The binder covered a surface of a prokaryotic metallothionein from Stenotrophomonas made up of two exposed strand edges, a largely hydrophobic patch of helix and loop between them, and charged residues at the rim. All structures and outcomes were computed rather than measured, with each effect judged by comparing predicted interfaces.

Target sequence: MATCDVCGNAYRNSFTVTQGAVTGTFDSFECAIHAMAPRCAHCQCAVIGHGAERGGVVYCCEHCARHARG

Starting binder, an 89-residue minibinder: SNELRIDLEIIREPAGDDDSLRIDLIMKLTLTFPQSPAEVEAMRKSGELQAMAEKMTADLERVSGEEVDAETDVAGRTMILILRPRPPN

Backbone model:
């Protein structure tokens, strides 16, 4: 079991993380979230929790979805 | 080390006007522990697995800026954690 030297939690020191066919190794859940989250097609922010979709494309909010029309 | 599988599920709802959709991204976490099933069961009974689930939930809340509902299921050497963001009140 991998543990963090500071906190001792099982996920803190390293993870082998899989999303679909993609695999990565991260030293925290927070890092894994940022690496695996979809990106807004307009502003490139990580889309975490809530977002918008227009024409099959993911955005961080409805404003980005509307303003990406170009 | 632990193995963590992150699956994103997208829930789509009409935004009420054009063909835009509002989406919620539900995060399904599947943790597979290197310990034996008996050791994982002991971790469940001691509250250690709940403490891990609470920490991962708090991490997602901090990263997303939103409150997160968590559902946890433990079977064998695997813990499944379903994290659903809640809209702000």
């Amino acid at each position: 079991m991998a543990t963090c030297d500071v906190c001792g939690n099982a996920y803190r020191n390293s993870f082998t993380v899989t999303q679909g066919a993609v695999t990565g190794t991260f030293d925290s859940f927070e890092c894994a979230i940022h690496a695996m989250a979809p990106r807004c097609a307009h502003c490139q922010c990580a889309v975490i929790g809530h977002g918008a979709e227009r024409g099959g494309v993911v955005y961080c909010c409805e404003h980005c979805a509307r303003h990406a029309r170009g | 080390s632990n193995e963590l599988r992150i699956d994103l599920e997208i829930i789509r709802e009409p935004a009420g006007d054009d063909d835009s959709l509002r989406i919620d991204l539900i995060m399904k976490l599947t943790l597979t522990f290197p310990q034996s099933p008996a050791e994982v069961e002991a971790m469940r009974k001691s509250g250690e697995l709940q403490a891990m689930a609470e920490k991962m939930t708090a991490d997602l809340e901090r990263v997303s800026g939103e409150e997160v509902d968590a559902e946890t299921d433990v079977a064998g050497r695997t813990m499944i954690l379903i994290l659903r963001p809640r809209p702000p009140n």

At the start, binder Leu4 and Ile6 paired through their backbones with the target edge at Thr16 and Thr18, while binder Leu21, Ile23 and Leu25 paired with target Glu53, Gly51 and Gly49. The binder's second helix lay against target Tyr11, Phe29, Glu30 and Ile33. Each round mutated the best binder so far, called the parent sequence, and was compared with it.

Round 1 introduced p.Ser20Glu, and predicted binding was essentially unchanged. The serine, in the loop before the binder's second strand, had only grazed target Glu53 and Arg54. Glutamate formed salt bridges with target Arg54 and Arg66 but also came close to target Glu62, so attraction and repulsion may have cancelled. The mutation was not kept.

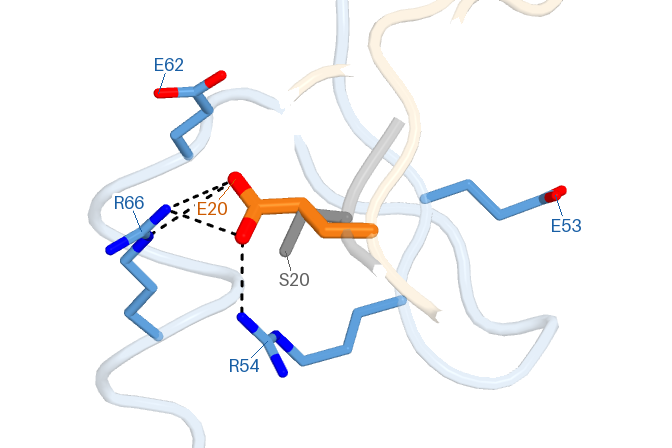
The p.Ser20Glu site, with the old side chain in gray, the new one in orange, and target Glu53, Arg54, Glu62 and Arg66 in blue. Each close-up shows one of several predicted models, with close polar atoms joined by dashes; the discussion ignores those that don't recur across predictions.

In round 2, p.Asp59Glu/p.Arg86Val scored level with the parent sequence and was set aside. In the second helix, residue 59 exchanged a hydrogen bond to target Tyr11 for contact with target Phe29 and a hydrogen bond to the backbone of target Glu30. Loop residue 86, previously without a steady partner, just reached target His50. Binder Asn2 lost its backbone bond to target Thr16, and the changes apparently balanced out.

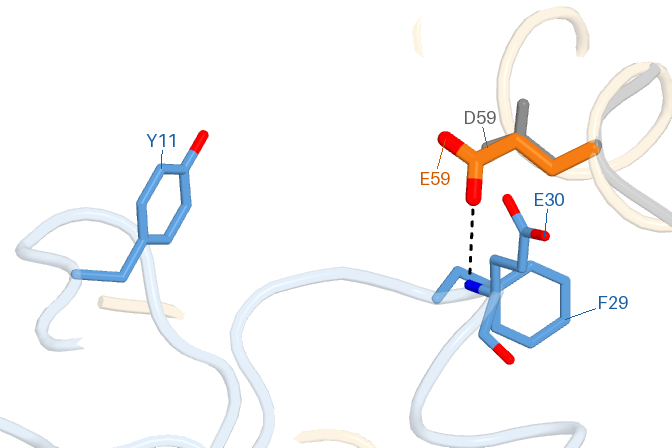
The p.Asp59Glu site with target Tyr11, Phe29 and Glu30.

Round 3 tested p.Asp19Gly/p.Val68Trp, and predicted binding was stronger. Glycine at loop position 19 gave up a salt bridge with target Arg54. In the third strand, where valine had made no lasting contact, tryptophan reached target Ile48 and Gly49. Covering this nonpolar spot with a large ring was a plausible source of the gain, although this round could not separate the mutations. Both were carried forward.

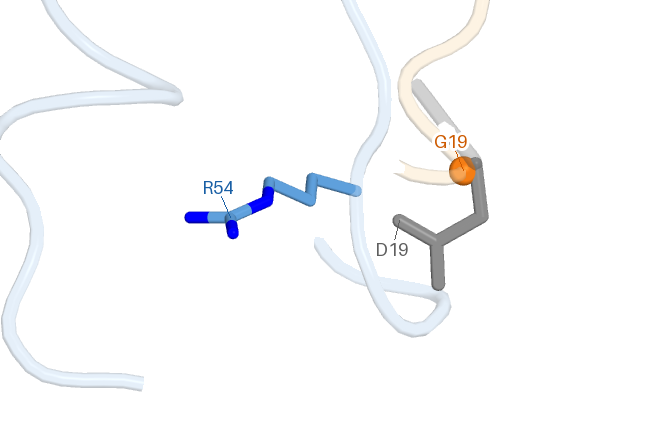
The p.Asp19Gly site with target Arg54.

With p.Met27Trp, round 4 scored above the parent sequence. Methionine, on the second strand, had rested against target Phe29. Tryptophan instead lay among target Ile33, Ala37 and Ile48 and hydrogen-bonded to the Ile48 backbone, while nearby binder Leu25 gained contact with target Val47 and Ile48. The indole probably suited this site because it combines a broad hydrophobic face with an NH donor. The mutation was retained.

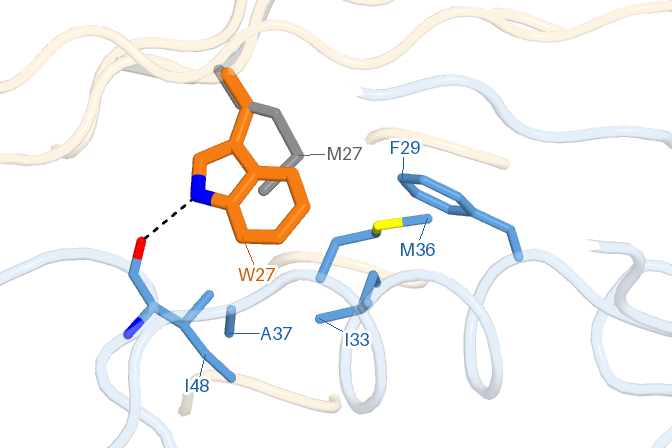
The p.Met27Trp site with target Phe29, Ile33, Met36, Ala37 and Ile48.

Round 5, p.Ser20Arg, made no appreciable difference to predicted binding. Unlike the lightly engaged serine, arginine lay along target Arg54 and Arg66 and formed a salt bridge with target Glu62. However, it placed a like charge beside Arg66, which lost its salt bridge to binder Asp18. Either charge at position 20 thus seemed to meet both a partner and an opponent, and serine stayed.

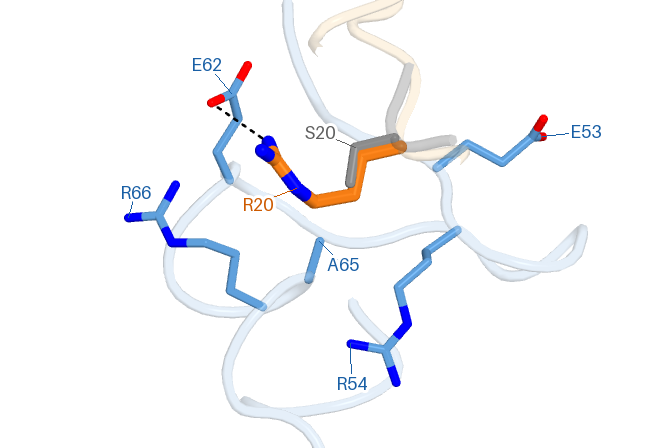
The p.Ser20Arg site with target Glu53, Arg54, Glu62, Ala65 and Arg66.

The round 6 variant, p.Lys55Leu, scored about the same as the parent sequence and was not adopted. Leucine in the second helix preserved the lysine's contact with target Cys7 but could not reproduce its hydrogen bond to the backbone of target Val6. That bond presumably contributed little.

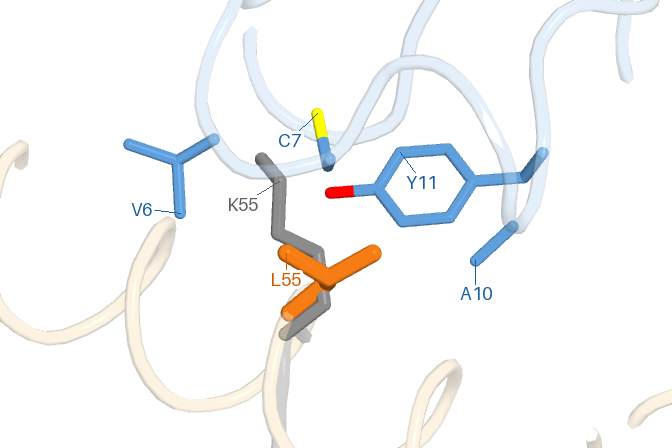
The p.Lys55Leu site with target Val6, Cys7, Ala10 and Tyr11.

After p.Arg62Lys in round 7, predicted binding was again similar. Lysine maintained the salt bridge from the second helix to target Glu30 and also lay against that side chain. Either positive residue appeared able to serve this glutamate, and the parent sequence kept its arginine.

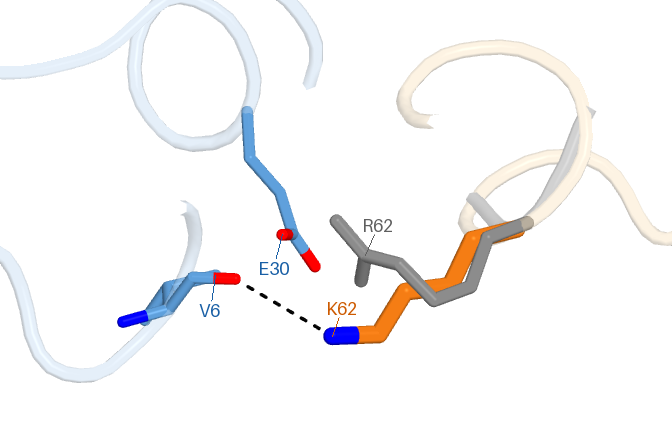
The p.Arg62Lys site with target Val6 and Glu30.

Round 8 introduced p.Asp18Ala, which scored on a par with the parent sequence and was not kept. Alanine removed the loop's salt bridge to target Arg66 and only brushed target Arg54. Neighboring binder Asp17 formed a new bridge to Arg54, suggesting that this acidic loop could substitute one charge pair for another.

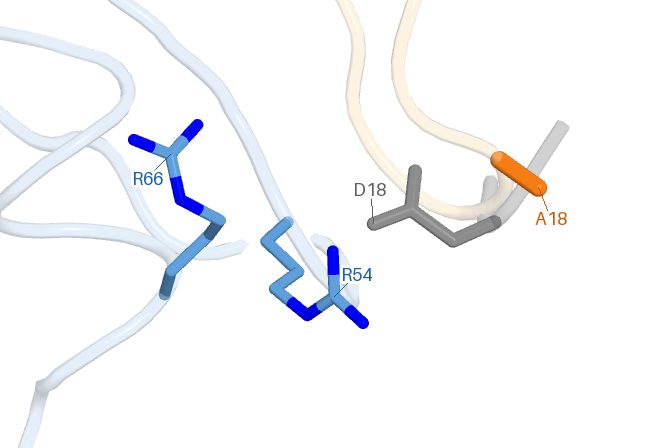
The p.Asp18Ala site with target Arg54 and Arg66.

Round 9 combined p.Arg5Glu/p.Leu29Glu, and predicted binding was weaker. On the first strand, residue 5 lost its contact with target Thr18 and made only a marginal one with Thr16, while binder Ile6 took over some contacts near those that Leu4 gave up. On the second strand, binder residue 29 still met target Phe29, but now with a charged side chain. Holding a carboxylate against a hydrophobic ring was a likely cost, though neither mutation was tested alone. Both were discarded.

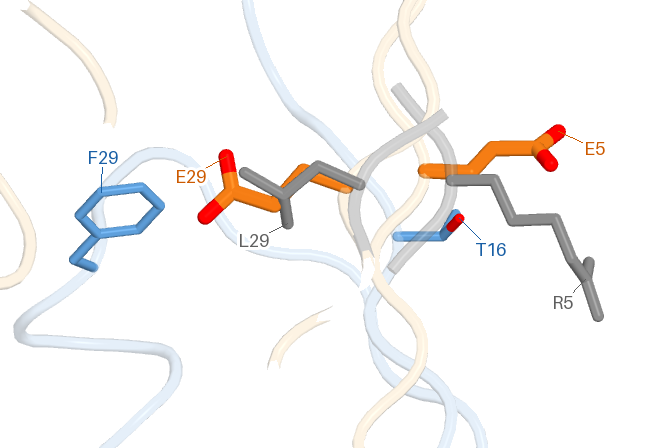
The p.Arg5Glu/p.Leu29Glu sites with target Thr16 and Phe29, the old binder being overlaid on the new pose.

In round 10, p.Leu25Ile left predicted binding about where it had been. Isoleucine reproduced the leucine's contacts with target Pro38, Val47 and Ile48, along with its backbone hydrogen bond to target Gly49. This second-strand site seemed indifferent to the branching of an equally sized aliphatic group. Leucine remained.

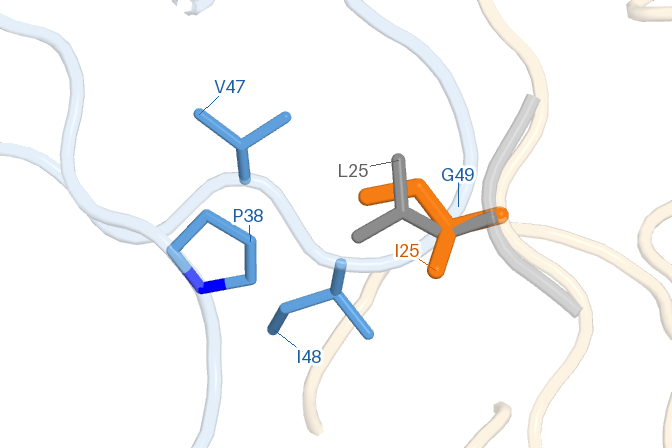
The p.Leu25Ile site with target Pro38, Val47, Ile48 and Gly49.

The round 11 pair, p.Glu3Leu/p.Arg12Asn, scored below the parent sequence and was dropped. Near the binder's N terminus, leucine settled against target Thr16, which glutamate had scarcely reached. On the first strand, the short, neutral asparagine lost both the salt bridge and the close contact that arginine had made with target Glu53. That loss offered the simplest explanation, but a contribution from position 3 could not be excluded.

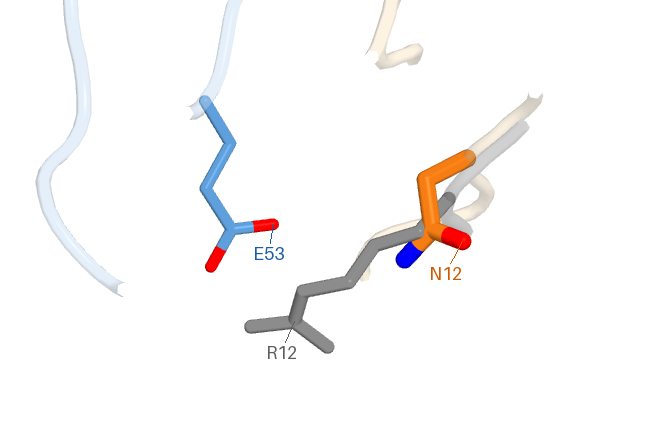
The p.Arg12Asn site with target Glu53.

Round 12 tested p.Trp68Val, and predicted binding weakened. Restoring the original valine removed this position's contacts with target Ile48 and Gly49, and binder Pro85 and Arg86 disengaged from target His50. Because binder Gly19 was still present, the comparison isolated the value of the tryptophan and supported it as a source of the gain in round 3. Trp68 was retained.

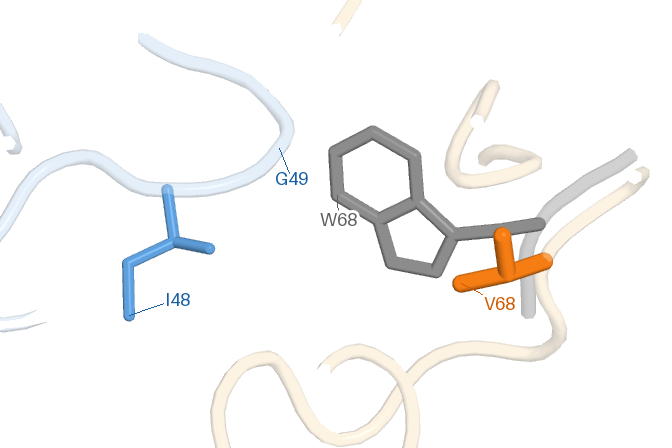
The p.Trp68Val site with target Ile48 and Gly49.

With p.Met56Tyr, round 13 roughly matched the parent sequence. Tyrosine in the second helix leaned on target Phe29 as methionine had, and binder Trp27 picked up a contact with target Met36. An aromatic ring apparently offered no advantage over a flexible nonpolar chain here, and methionine stayed.

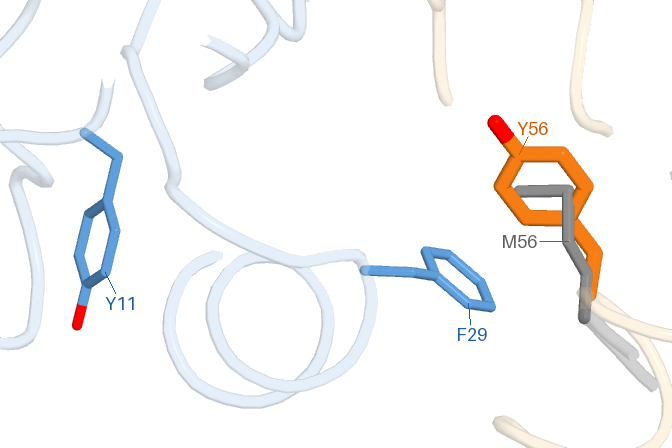
The p.Met56Tyr site with target Tyr11 and Phe29.

Round 14 introduced p.Trp27Phe, and predicted binding was much weaker. Phenylalanine still touched target Ile33 and Ile48, but it no longer reached Ala37 and had no donor for the Ile48 backbone. Binder Leu25 also lost its contacts with target Val47 and Ile48. Together with round 4, this suggested that the site depended on the indole's size, its hydrogen bond or both, beyond mere hydrophobicity. The mutation was rejected.

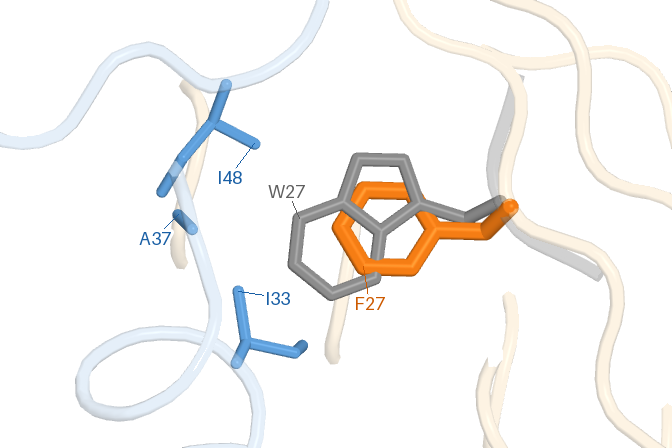
The p.Trp27Phe site with target Ile33, Ala37 and Ile48.

In round 15, p.Leu60Trp scored below the parent sequence and was not carried forward. Leucine in the second helix had spanned target Ile33 and Ile48, whereas tryptophan contacted target Phe29 and Ile33. At the same time, binder Trp27 lost its hold on both isoleucines. The added bulk probably crowded a region that was already well filled.

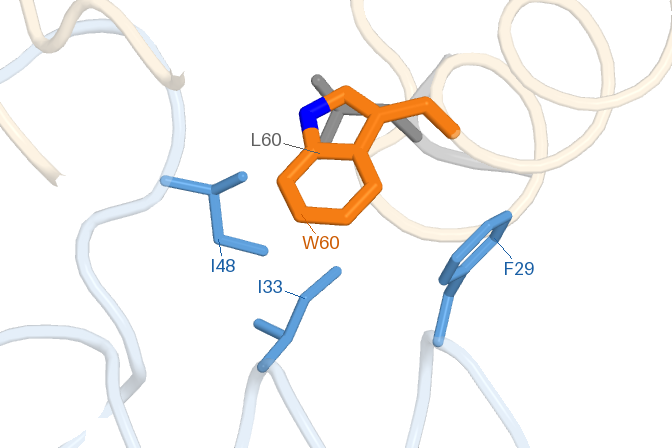
The p.Leu60Trp site with target Phe29, Ile33 and Ile48.

Round 16, p.Leu21Tyr, had no clear effect on predicted binding. The loop residue kept its backbone hydrogen bond with target Glu53, although tyrosine no longer lay against that residue as leucine had. The position seemed to contribute mainly through its main chain, and the parent sequence was left as it was.

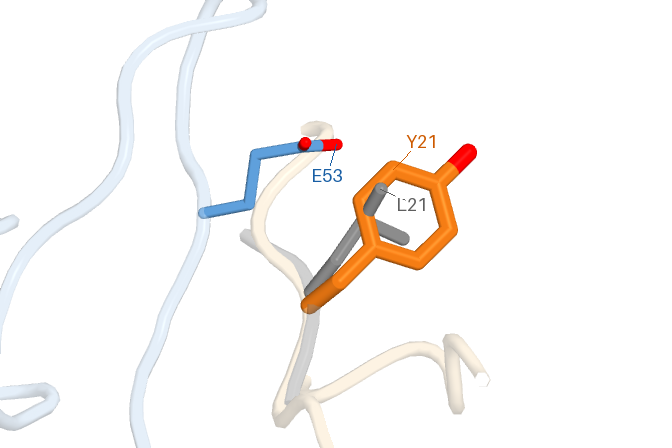
The p.Leu21Tyr site with target Glu53.

The round 17 mutation, p.Ile23Ala, gave weaker predicted binding. Alanine preserved the second strand's backbone bond to target Gly51 and the contact with target Ala52, but it no longer covered Gly51. Binder Arg22 also lost a salt bridge with target Glu62. A glycine leaves room on the face of a strand, which the larger, strand-favoring isoleucine probably filled better. Isoleucine was kept.

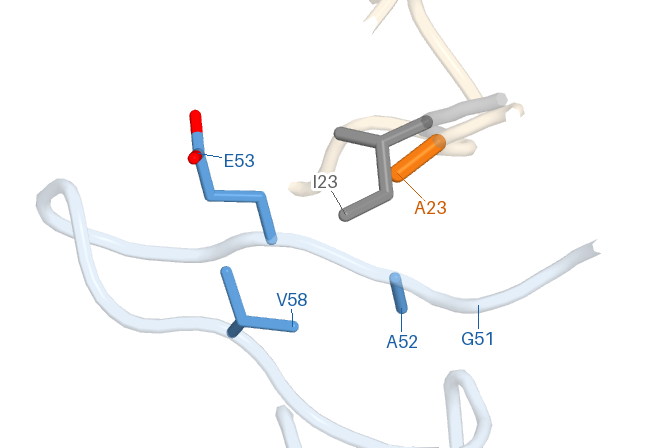
The p.Ile23Ala site with target Gly51, Ala52, Glu53 and Val58.

Round 18 tested p.Glu3Ala, which scored far above the parent sequence and replaced it. Contacts at position 3 did not explain the result, since glutamate had only skimmed target Thr16 and alanine only skimmed Ser14. The pose shifted, however. Binder Ile6 gained contact with target Phe15 and a backbone bond to Thr16, and binder Leu8 reached target Val17, while binder Leu4 released target Val17, Thr18 and Phe29. The small, neutral residue may have helped the first strand settle along the target edge. A similar rearrangement had accompanied the weaker prediction in round 9, so that movement alone did not ensure a gain.

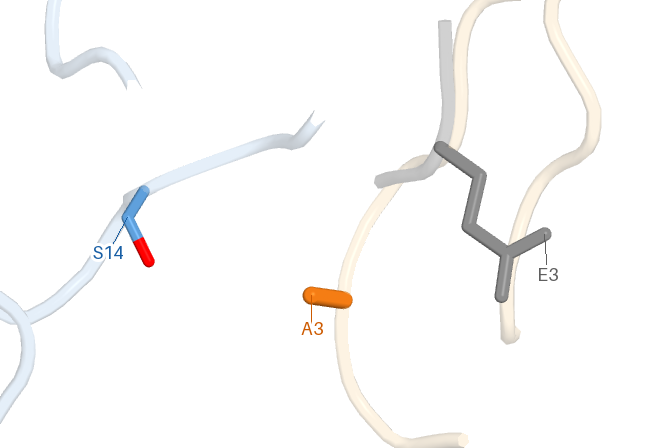
The p.Glu3Ala site with target Ser14, the old binder being overlaid on the new pose.

Round 19 combined p.Ile6Thr/p.Pro85Leu, and predicted binding was far weaker. Threonine kept the backbone bond to target Thr18 and added a hydrogen bond to Gln19, but lost the isoleucine's contacts with target Phe15 and Val17 and its bond to Thr16. The pose shifted, with binder Leu4 resuming its earlier contacts and binder Leu8 leaving target Val17, Thr18 and Met36. Leucine at loop position 85 met target Gly49 and His50 just as proline had. The contacts therefore pointed to the polar residue at position 6, although its effect was not isolated. Neither mutation was kept.

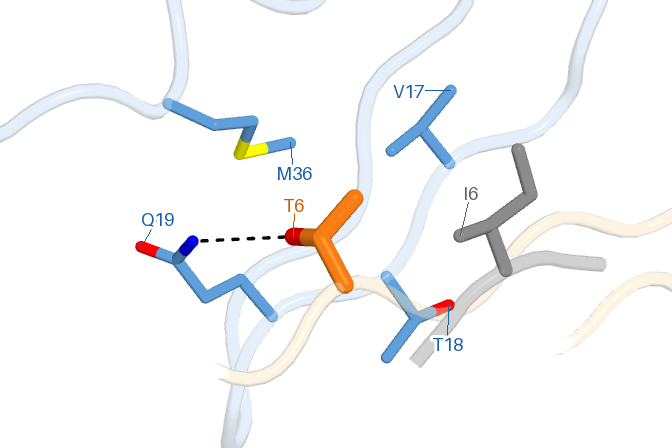
The p.Ile6Thr site with target Val17, Thr18, Gln19 and Met36, the old binder being overlaid on the new pose.

The best design overall was the round 18 variant, carrying p.Glu3Ala/p.Asp19Gly/p.Met27Trp/p.Val68Trp. It scored far above the starting binder, and its interface was predicted with confidence.

Final sequence: SNALRIDLEIIREPAGDDGSLRIDLIWKLTLTFPQSPAEVEAMRKSGELQAMAEKMTADLERVSGEEWDAETDVAGRTMILILRPRPPN

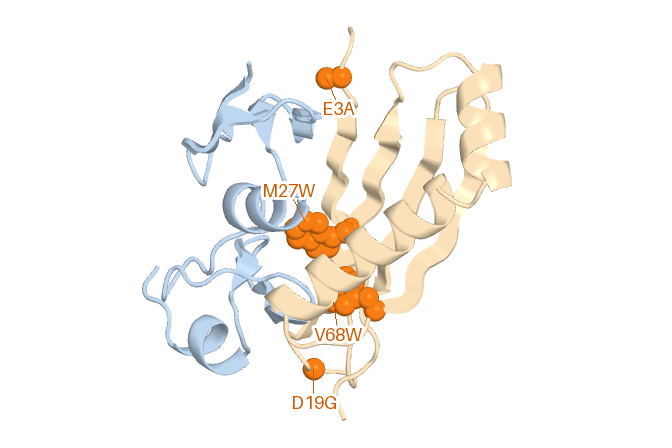
The whole final complex, with the target in pale blue, the binder in pale orange and the side chains that differ from the start as orange spheres.

Taken together, the predictions favored a binder that paired its backbone with both target edges, Thr16 to Thr18 and Gly49 to Glu53, and filled the hydrophobic surface between them. The clearest side-chain preferences were tryptophan at binder position 27, among target Ile33, Ala37 and Ile48 and bonded to the Ile48 backbone, and tryptophan at 68, over target Ile48 and Gly49. Isoleucine was preferred to alanine at binder position 23, leucine to tryptophan at 60, and alanine to glutamate at 3, the last apparently through an indirect effect. Paired mutations suggested, less firmly, keeping aliphatic residues at binder positions 6 and 29 and an arginine at 12 opposite target Glu53. There was latitude for leucine or isoleucine at binder position 25, methionine or tyrosine at 56, and arginine or lysine at 62.

The predictions disfavored shrinking binder residues 23, 27 or 68, adding bulk at 60, and probably placing polar or charged groups against target Phe15, Val17 or Phe29. Altering charges at binder positions 18 and 20, opposite the mixed rim of target Arg54, Glu62 and Arg66, brought no predicted benefit.